Our target is a fungal version of uS17c, a protein of the small ribosomal subunit. The site is a surface of beta strands, together with nearby loops and a short helix toward the C-terminus.

The target reads: MRQNFKGIVVSSGLMKKTVKVKVIRKILHPKVHKLITLHKNYLAHDEGSVCKNGDLVRIEACRPLSARKRFSVAEILQKAKISQDTIDQANDLTLNK

Our binder is a nanobody, which starts as: QVQLVESGGGLVQAGDSLTLSCAASGRDFDFLTMGWFRQHPGKEREFVASILLDGRSTYYADSVKGRFTISRDDVKNMVYLQMNSLKPEDTAVYYCAATGLYTNRPGPDYYGYWGQGTQVTVSS

Folding the sequences together gives this model.
């Protein structure tokens, strides 16, 4: 079974057929017994160029397509409920996280 | 589909504190940016506060900085707005809002899901 994660698309359109997906995971630290939230961005291949900022997606491990692109979008779980014009404005507003 | 229900509004006196709550149901709450907006009579909705889906990045309107605190509980799917040192100009209908966008932009158009609102009235 290939490794897969749920995440939110945080950028699209910067590279051909590529989206950046923020994955949030919560793990129990075995030593401290405390729930820890981990955040990591992955580059994922979007063959159809259909993902937009704000979409909830599942990404799945694939053969490396480049040095950093080792995942592909396997499924769009939910589309953002935001107009395309507003999504385009959000893509112009950079978050540093 | 996300459903948002606000609670905790009411009538208070200037200088009082009040905590608003927002219960969220539906989509994976962990992947939503949550915000509070308010609408004064005859005015458009204005941004109050937001907390990004990372659970740590918070943003506030200048008019409420230092007085209001937004927080979230991803286990209970709750968002809170702690409002301290309330002023008559804080009187408004307060709305809980959510978006799948990972953004700190304060515009209401960036938020796709809205609650029905809860009235907060601050008398002098």
């Amino acid at each position: 079974m290939r490794q897969n994660f749920k995440g939110i698309v945080v950028s699209s359109g910067l590279m051909k057929k590529t989206v950046k997906v923020k994955v949030i995971r919560k793990i129990l630290h075995p030593k401290v017994h405390k729930l820890i939230t981990l955040h990591k961005n992955y580059l994922a291949h979007d063959e159809g160029s259909v993902c937009k900022n704000g979409d909830l997606v599942r990404i799945e491990a694939c053969r490396p397509l480049s040095a950093r692109k080792r995942f592909s979008v396997a499924e769009i779980l939910q589309k953002a409920k935001i107009s395309q014009d507003t999504i385009d404005q959000a893509n112009d507003l950079t978050l540093n996280k | 589909q996300v459903q948002l229900v606000e609670s905790g509004g009411g009538l208070v006196q200037a200088g009082d504190s009040l905590t608003l709550s927002c219960a969220a149901s539906g989509r994976d709450f962990d992947f939503l940016t949550m915000g509070w907006f308010r609408q004064h009579p005859g005015k458009e909705r204005e941004f109050v506060a937001s907390i990004l889906l990372d659970g740590r990045s918070t943003y506030y309107a200048d008019s409420v900085k230092g007085r209001f605190t937004i927080s979230r509980d991803d286990v209970k799917n709750m968002v809170y707005l702690q409002m301290n040192s309330l002023k008559p100009e804080d009187t408004a209908v307060y709305y809980c809002a959510a978006t799948g966008l990972y953004t700190n932009r304060p515009g209401p158009d960036y938020y796709g899901y809205w609650g029905q609102g809860t009235q907060v009235t601050v008398s002098s």

Residues are numbered sequentially along each chain, without an antibody numbering scheme. Every structure and outcome here comes from computation, and no affinity has been measured. We compare each mutant with the best design so far, which I'll call the template.

We begin with G100F, N104D and D109E, all in CDR3. According to the prediction, they make the binder better at holding the target. Gly100 only grazes the target's Ile8 and Gly54, whereas Phe100 rests against both, and the binder's Phe31 now reaches Ile8 too. Positions 104 and 109 keep their partners, while the binder's Asp74 loses its salt bridge to the target's Lys26. Covering the hydrophobic Ile8 plausibly helps, though no swap is tested alone. This mutant becomes the template.

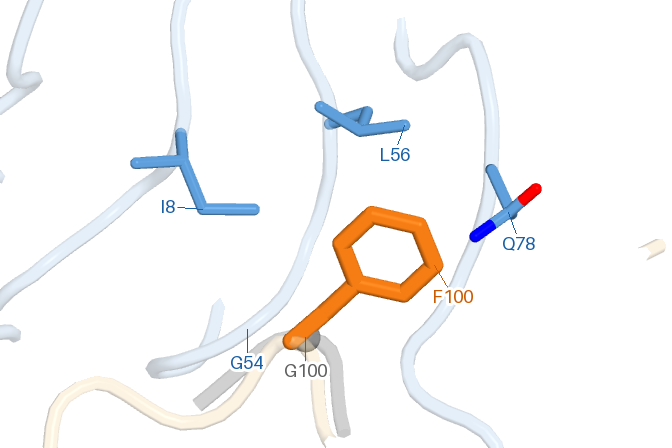
G100F beside the target's Ile8, Gly54, Leu56 and Gln78, with the old side chain gray, the new one orange and target residues blue. Throughout, dashed lines are the polar contacts of just the one model drawn; only those that persist from model to model count as bonds in the text.

Once D28Y is made in CDR1, the predicted interaction stays about as it is in the template. Asp28 forms a salt bridge with the target's Lys6 and touches Leu56; tyrosine gives up the bridge and lies against Lys6, Leu56 and Leu77. The trade looks even, and we keep the template.

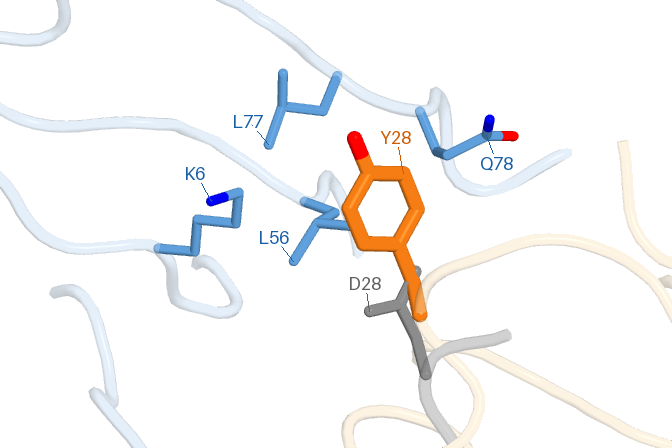
D28Y with the target's Lys6, Leu56, Leu77 and Gln78.

Now we evaluate Y102R in CDR3. This mutant is predicted to bind far more weakly than the template. Tyr102 contacts the target's Val10, Lys22, Leu95 and Asn96, and its backbone hydrogen-bonds to Asn53. With arginine, the model cannot place the binder reliably. A positive charge probably sits poorly beside Lys22 and those hydrophobic side chains.

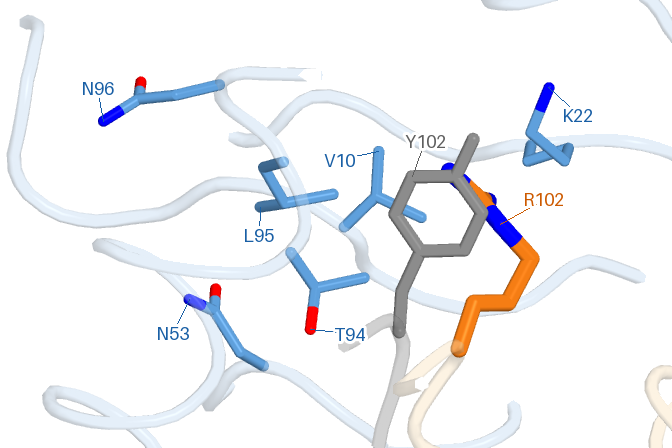
Y102R among the target's Val10, Lys22, Asn53, Leu95 and Asn96.

For L52E in CDR2, with R105K and Y111H in CDR3, the computed effect is very unfavorable for binding. Leu52 has no consistent target partner, Arg105 leans on the target's Leu93, and Tyr111 just brushes Ile82. The mutant has no dependable pose, a loss these modest contacts don't explain.

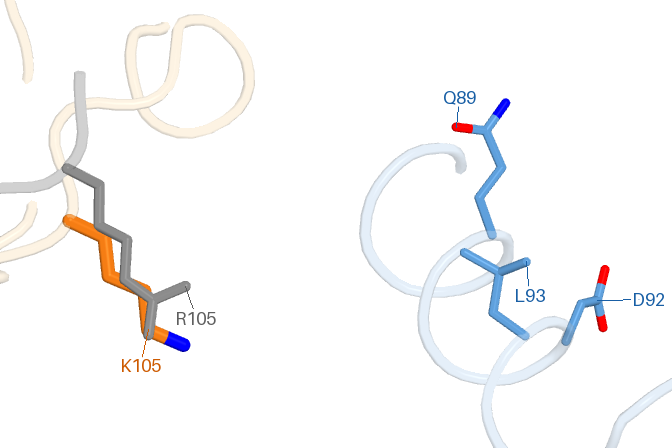
R105K near the target's Gln89, Asp92 and Leu93.

The prediction says that L101A, Y102W and D104P make the binder far worse at holding the target. In the template, Leu101 meets the target's Asn53, Ile82 and Ile87, while Tyr102 and Asp104 both touch Leu95. No convincing complex emerges. Alanine removes hydrophobic surface, tryptophan adds bulk and proline constrains the backbone, so any could disturb CDR3.

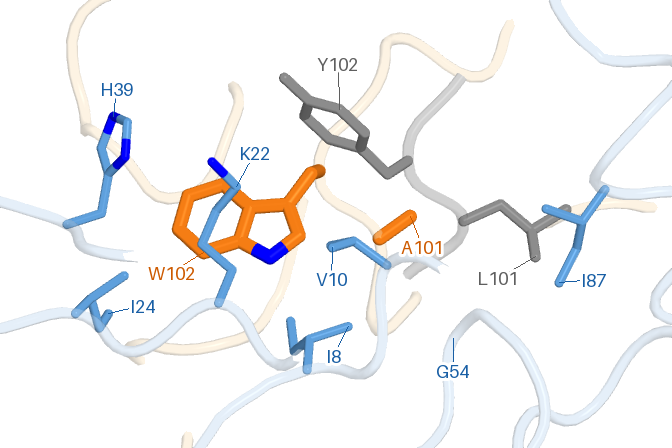
Y102W and L101A with the target's Ile8, Val10, Lys22, Ile24 and Ile87.

With F31L alone, the modelled interaction is severely undermined. From CDR1, Phe31 spreads across the target's Lys6, Gly7, Ile8, Ile24 and Leu56. Leucine is hydrophobic too, yet the binder's placement becomes uncertain. I infer that this patch needs the breadth of a flat ring.

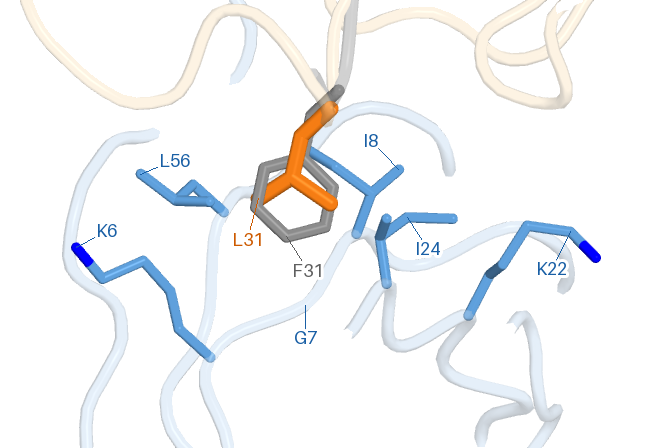
F31L against the target's Lys6, Gly7, Ile8, Ile24 and Leu56.

Take Y113W, at the end of CDR3. This mutant is expected to bind more weakly than the template. Both rings lie against the target's Lys81. Elsewhere, the binder's Leu53 leaves Lys22 and its Tyr102 loses the hydrogen bond to Asn53, but that also happens with the neutral D28Y, so the contacts offer no clear explanation.

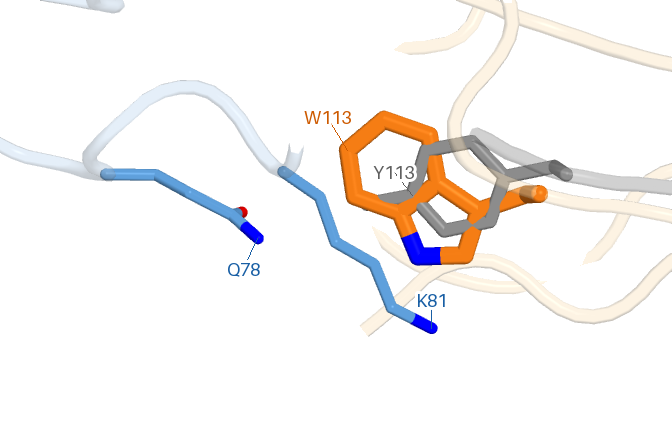
Y113W beside the target's Gln78 and Lys81.

Together, R105Y, E109H and Y113S have a strongly unfavorable predicted effect. They replace Arg105 at the target's Leu93, Glu109 at the fringe of Ile82 and Thr86, and Tyr113 at Lys81. The model settles on no pose. Losing the ring against the lysine's long side chain may matter, but we can't separate the swaps.

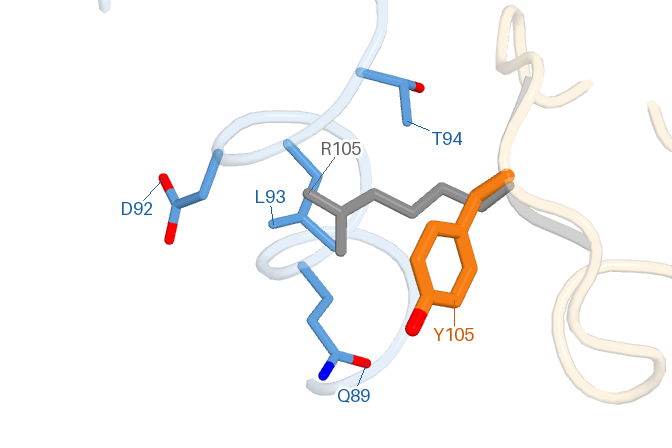
R105Y near the target's Gln89, Asp92, Leu93 and Thr94.

By the prediction, F31L, F100W and R105W leave the binder far worse at holding the target. Both phenylalanines that cover the target's Ile8 change, as does the arginine on Leu93, and no reliable pose remains. Since F31L does this by itself, we learn little about either tryptophan.

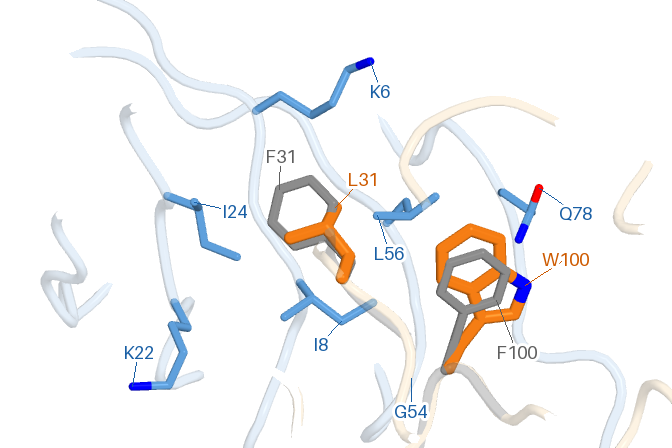
F31L and F100W, laid onto the earlier design's pose, with the target's Lys6, Ile8, Ile24, Gly54 and Leu56.

Once D30S, L101P and Y102K are made, the computed interaction is greatly weakened. Serine cannot keep Asp30's salt bridge to the target's Lys26, proline replaces the leucine on Ile82 and Ile87, and lysine brings positive charge toward Lys22. The binder has no trustworthy placement. That echoes Y102R, although the other swaps could contribute.

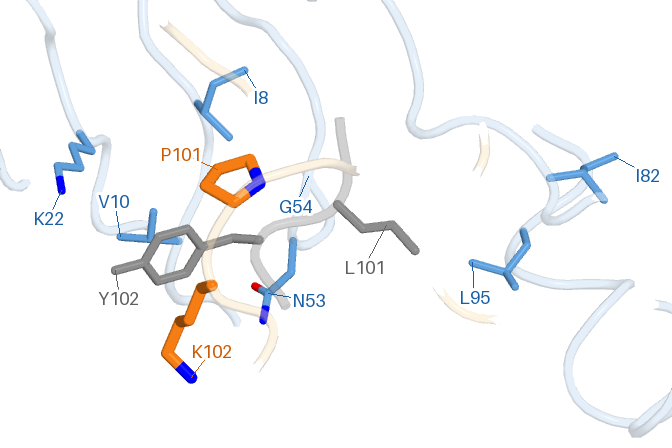
Y102K and L101P with the target's Val10, Lys22, Asn53, Ile82 and Leu95.

We evaluate F31L, L52V and Y110R, and this mutant is predicted to bind far more weakly. Leu52 has no regular target contact, but Tyr110 rests on the target's Thr86 and Ala90 and hydrogen-bonds to Gln89. The pose is unresolved, and F31L could account for that without the others.

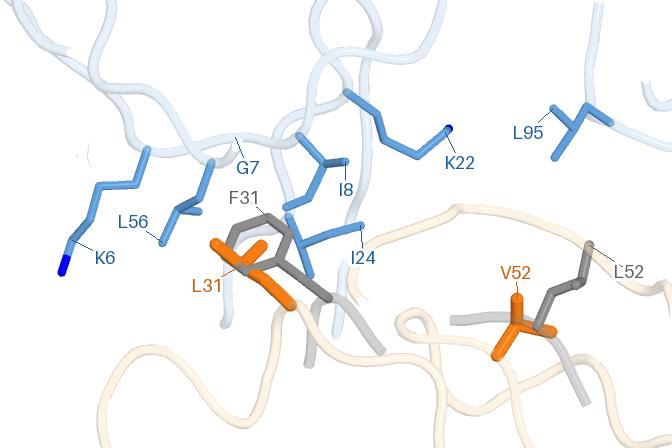
F31L and L52V with the target's Lys6, Ile8, Ile24, Leu56 and Leu95.

For L101T, E109Y and G112I, the predicted effect is heavily unfavorable. Threonine offers less hydrophobic surface than leucine to the target's Ile82 and Ile87, and tyrosine enlarges a peripheral position near Thr86. Isoleucine replaces a glycine whose backbone hydrogen-bonds to Lys81. With no credible pose, the cause stays open.

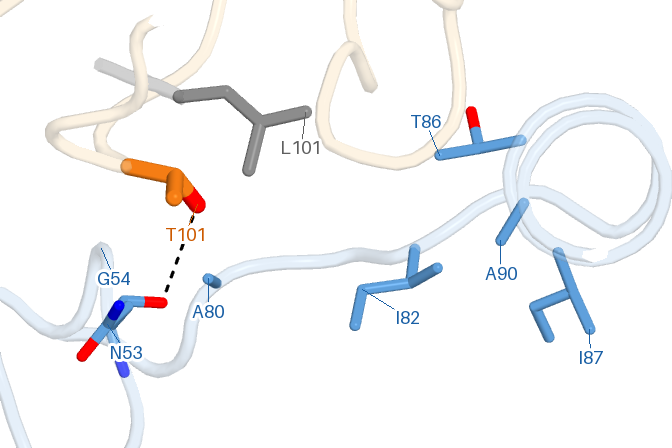
L101T near the target's Asn53, Ile82, Thr86 and Ile87.

According to the prediction, Y110S makes the binder worse at holding the target. Serine keeps a hydroxyl but lacks the ring that covers the target's Thr86 and Ala90, and probably the reach to Gln89. The placement becomes doubtful, suggesting that Tyr110 helps steady CDR3 against the helix.

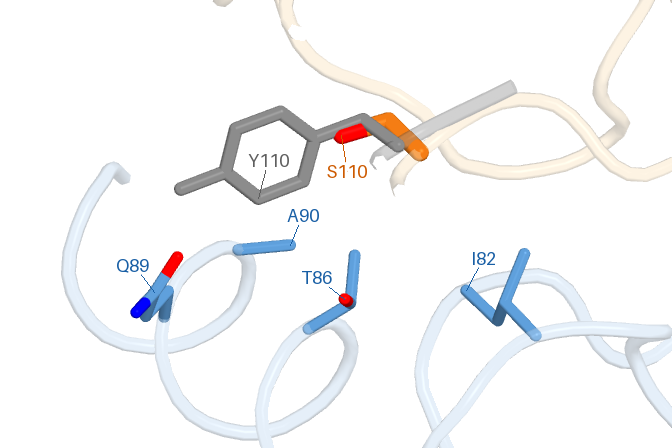
Y110S with the target's Ile82, Thr86, Gln89 and Ala90.

After G112Y, the modelled interaction is roughly preserved. Glycine's backbone hydrogen bond to the target's Lys81 gives way to tyrosine contacts with Lys81 and Ile82. There seems to be room for a ring, but no net benefit, so the template stands.

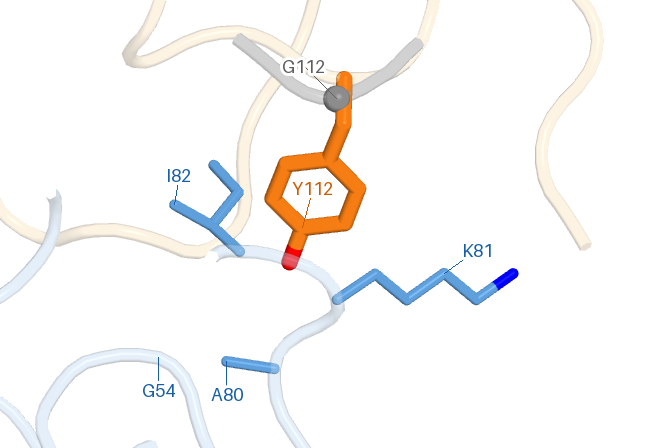
G112Y beside the target's Ala80, Lys81 and Ile82.

Consider L53Y in CDR2, with Y102I and G112A. This mutant is predicted to bind more strongly than the template. Tyr53 keeps leucine's contacts with the target's Lys22 and Ile24, extends to Thr37 and His39, and makes a backbone hydrogen bond with Lys26. Ile102 gives up most of tyrosine's partners but retains Lys22 and gains Ile8. Ala112 loses the hydrogen bond to Lys81 and only skims the target. On the target's Lys26, the salt bridge passes from the binder's Asp30 to its Asp74. Broader coverage of the strands may explain the gain, though the credit belongs to the set. All three swaps go into the new template.

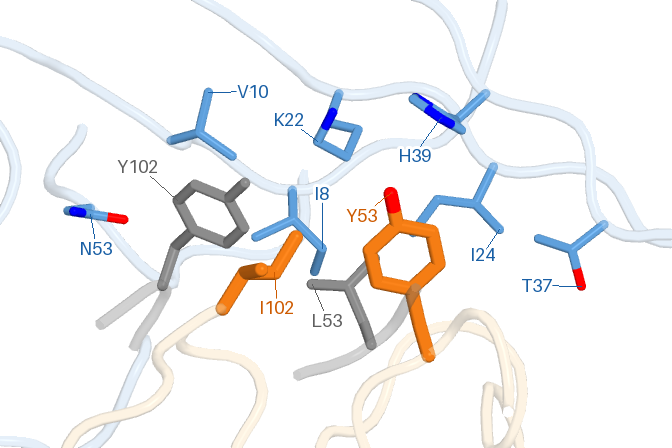
Y102I and L53Y with the target's Ile8, Lys22, Ile24, Thr37 and His39.

On this template we try D28Y, and the computed effect is favorable for binding. Tyrosine again trades the salt bridge for contacts with the target's Lys6, Leu56 and Leu77, but now also reaches Gln78, while the binder's Ala112 settles against Lys81. The same swap was neutral earlier, so its value apparently depends on the surrounding interface. We carry it forward.

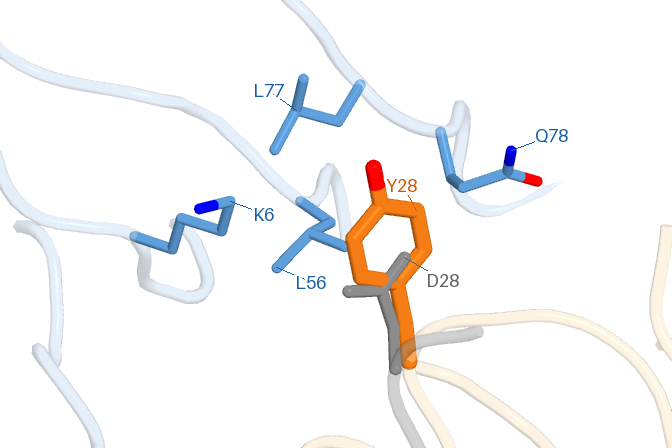
D28Y on the updated template, with the target's Lys6, Leu56, Leu77 and Gln78.

The prediction has D30E, L101Y and D104P making the binder far worse at holding the target. By now, Asp30 touches the target's Lys26, Leu101 touches Asn53, and Asp104 has no lasting partner. No reliable pose results. These sparse contacts don't explain why, though a bulky ring or a proline might reshape CDR3.

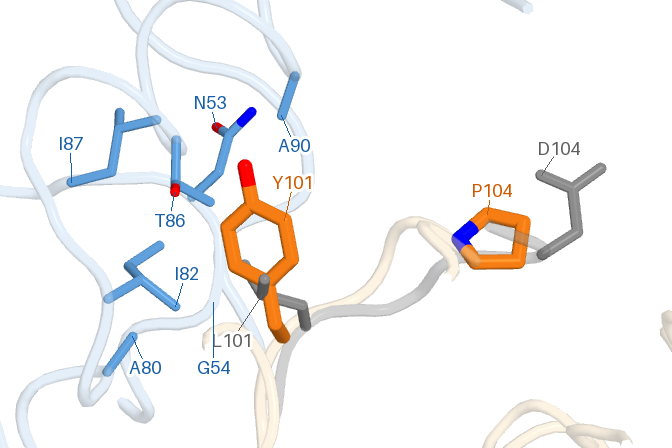
L101Y and D104P with the target's Asn53, Gly54, Ile82 and Ile87.

The best design overall carries D28Y, L53Y, G100F, Y102I, N104D, D109E and G112A. It is predicted to bind far better than the start, with moderate confidence in the modelled interface.

Its sequence is: QVQLVESGGGLVQAGDSLTLSCAASGRYFDFLTMGWFRQHPGKEREFVASILYDGRSTYYADSVKGRFTISRDDVKNMVYLQMNSLKPEDTAVYYCAATFLITDRPGPEYYAYWGQGTQVTVSS

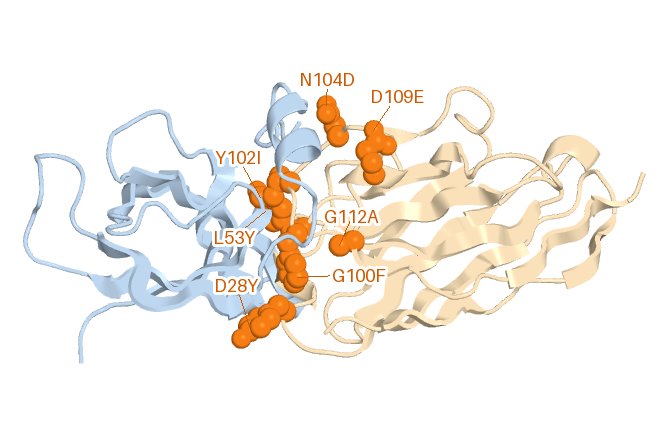
The final complex, with the target pale blue, the binder pale orange and side chains that differ from the start as orange spheres.

So what does this target want? The predictions favor broad, uncharged side chains over the strand surface around its Ile8, Ile24 and Leu56. The clearest case is the binder's Phe31, where leucine falls short. Phe100 and Ile102 join it on Ile8, and Tyr53 extends coverage to the target's Thr37 and His39, though each arrived with other swaps. In that setting, Tyr28 is favored over aspartate against Lys6, Leu56, Leu77 and Gln78.

Around that center, the predictions favor keeping the binder's Tyr110 on the helix and Tyr113 against the target's Lys81, and the best design retains acidic residues near Lys26. They argue against positive charge at binder position 102, serine at 110 and tryptophan at 113. Leu101 is prudent to keep: every mutant that changes it fares far worse, although none changes it alone.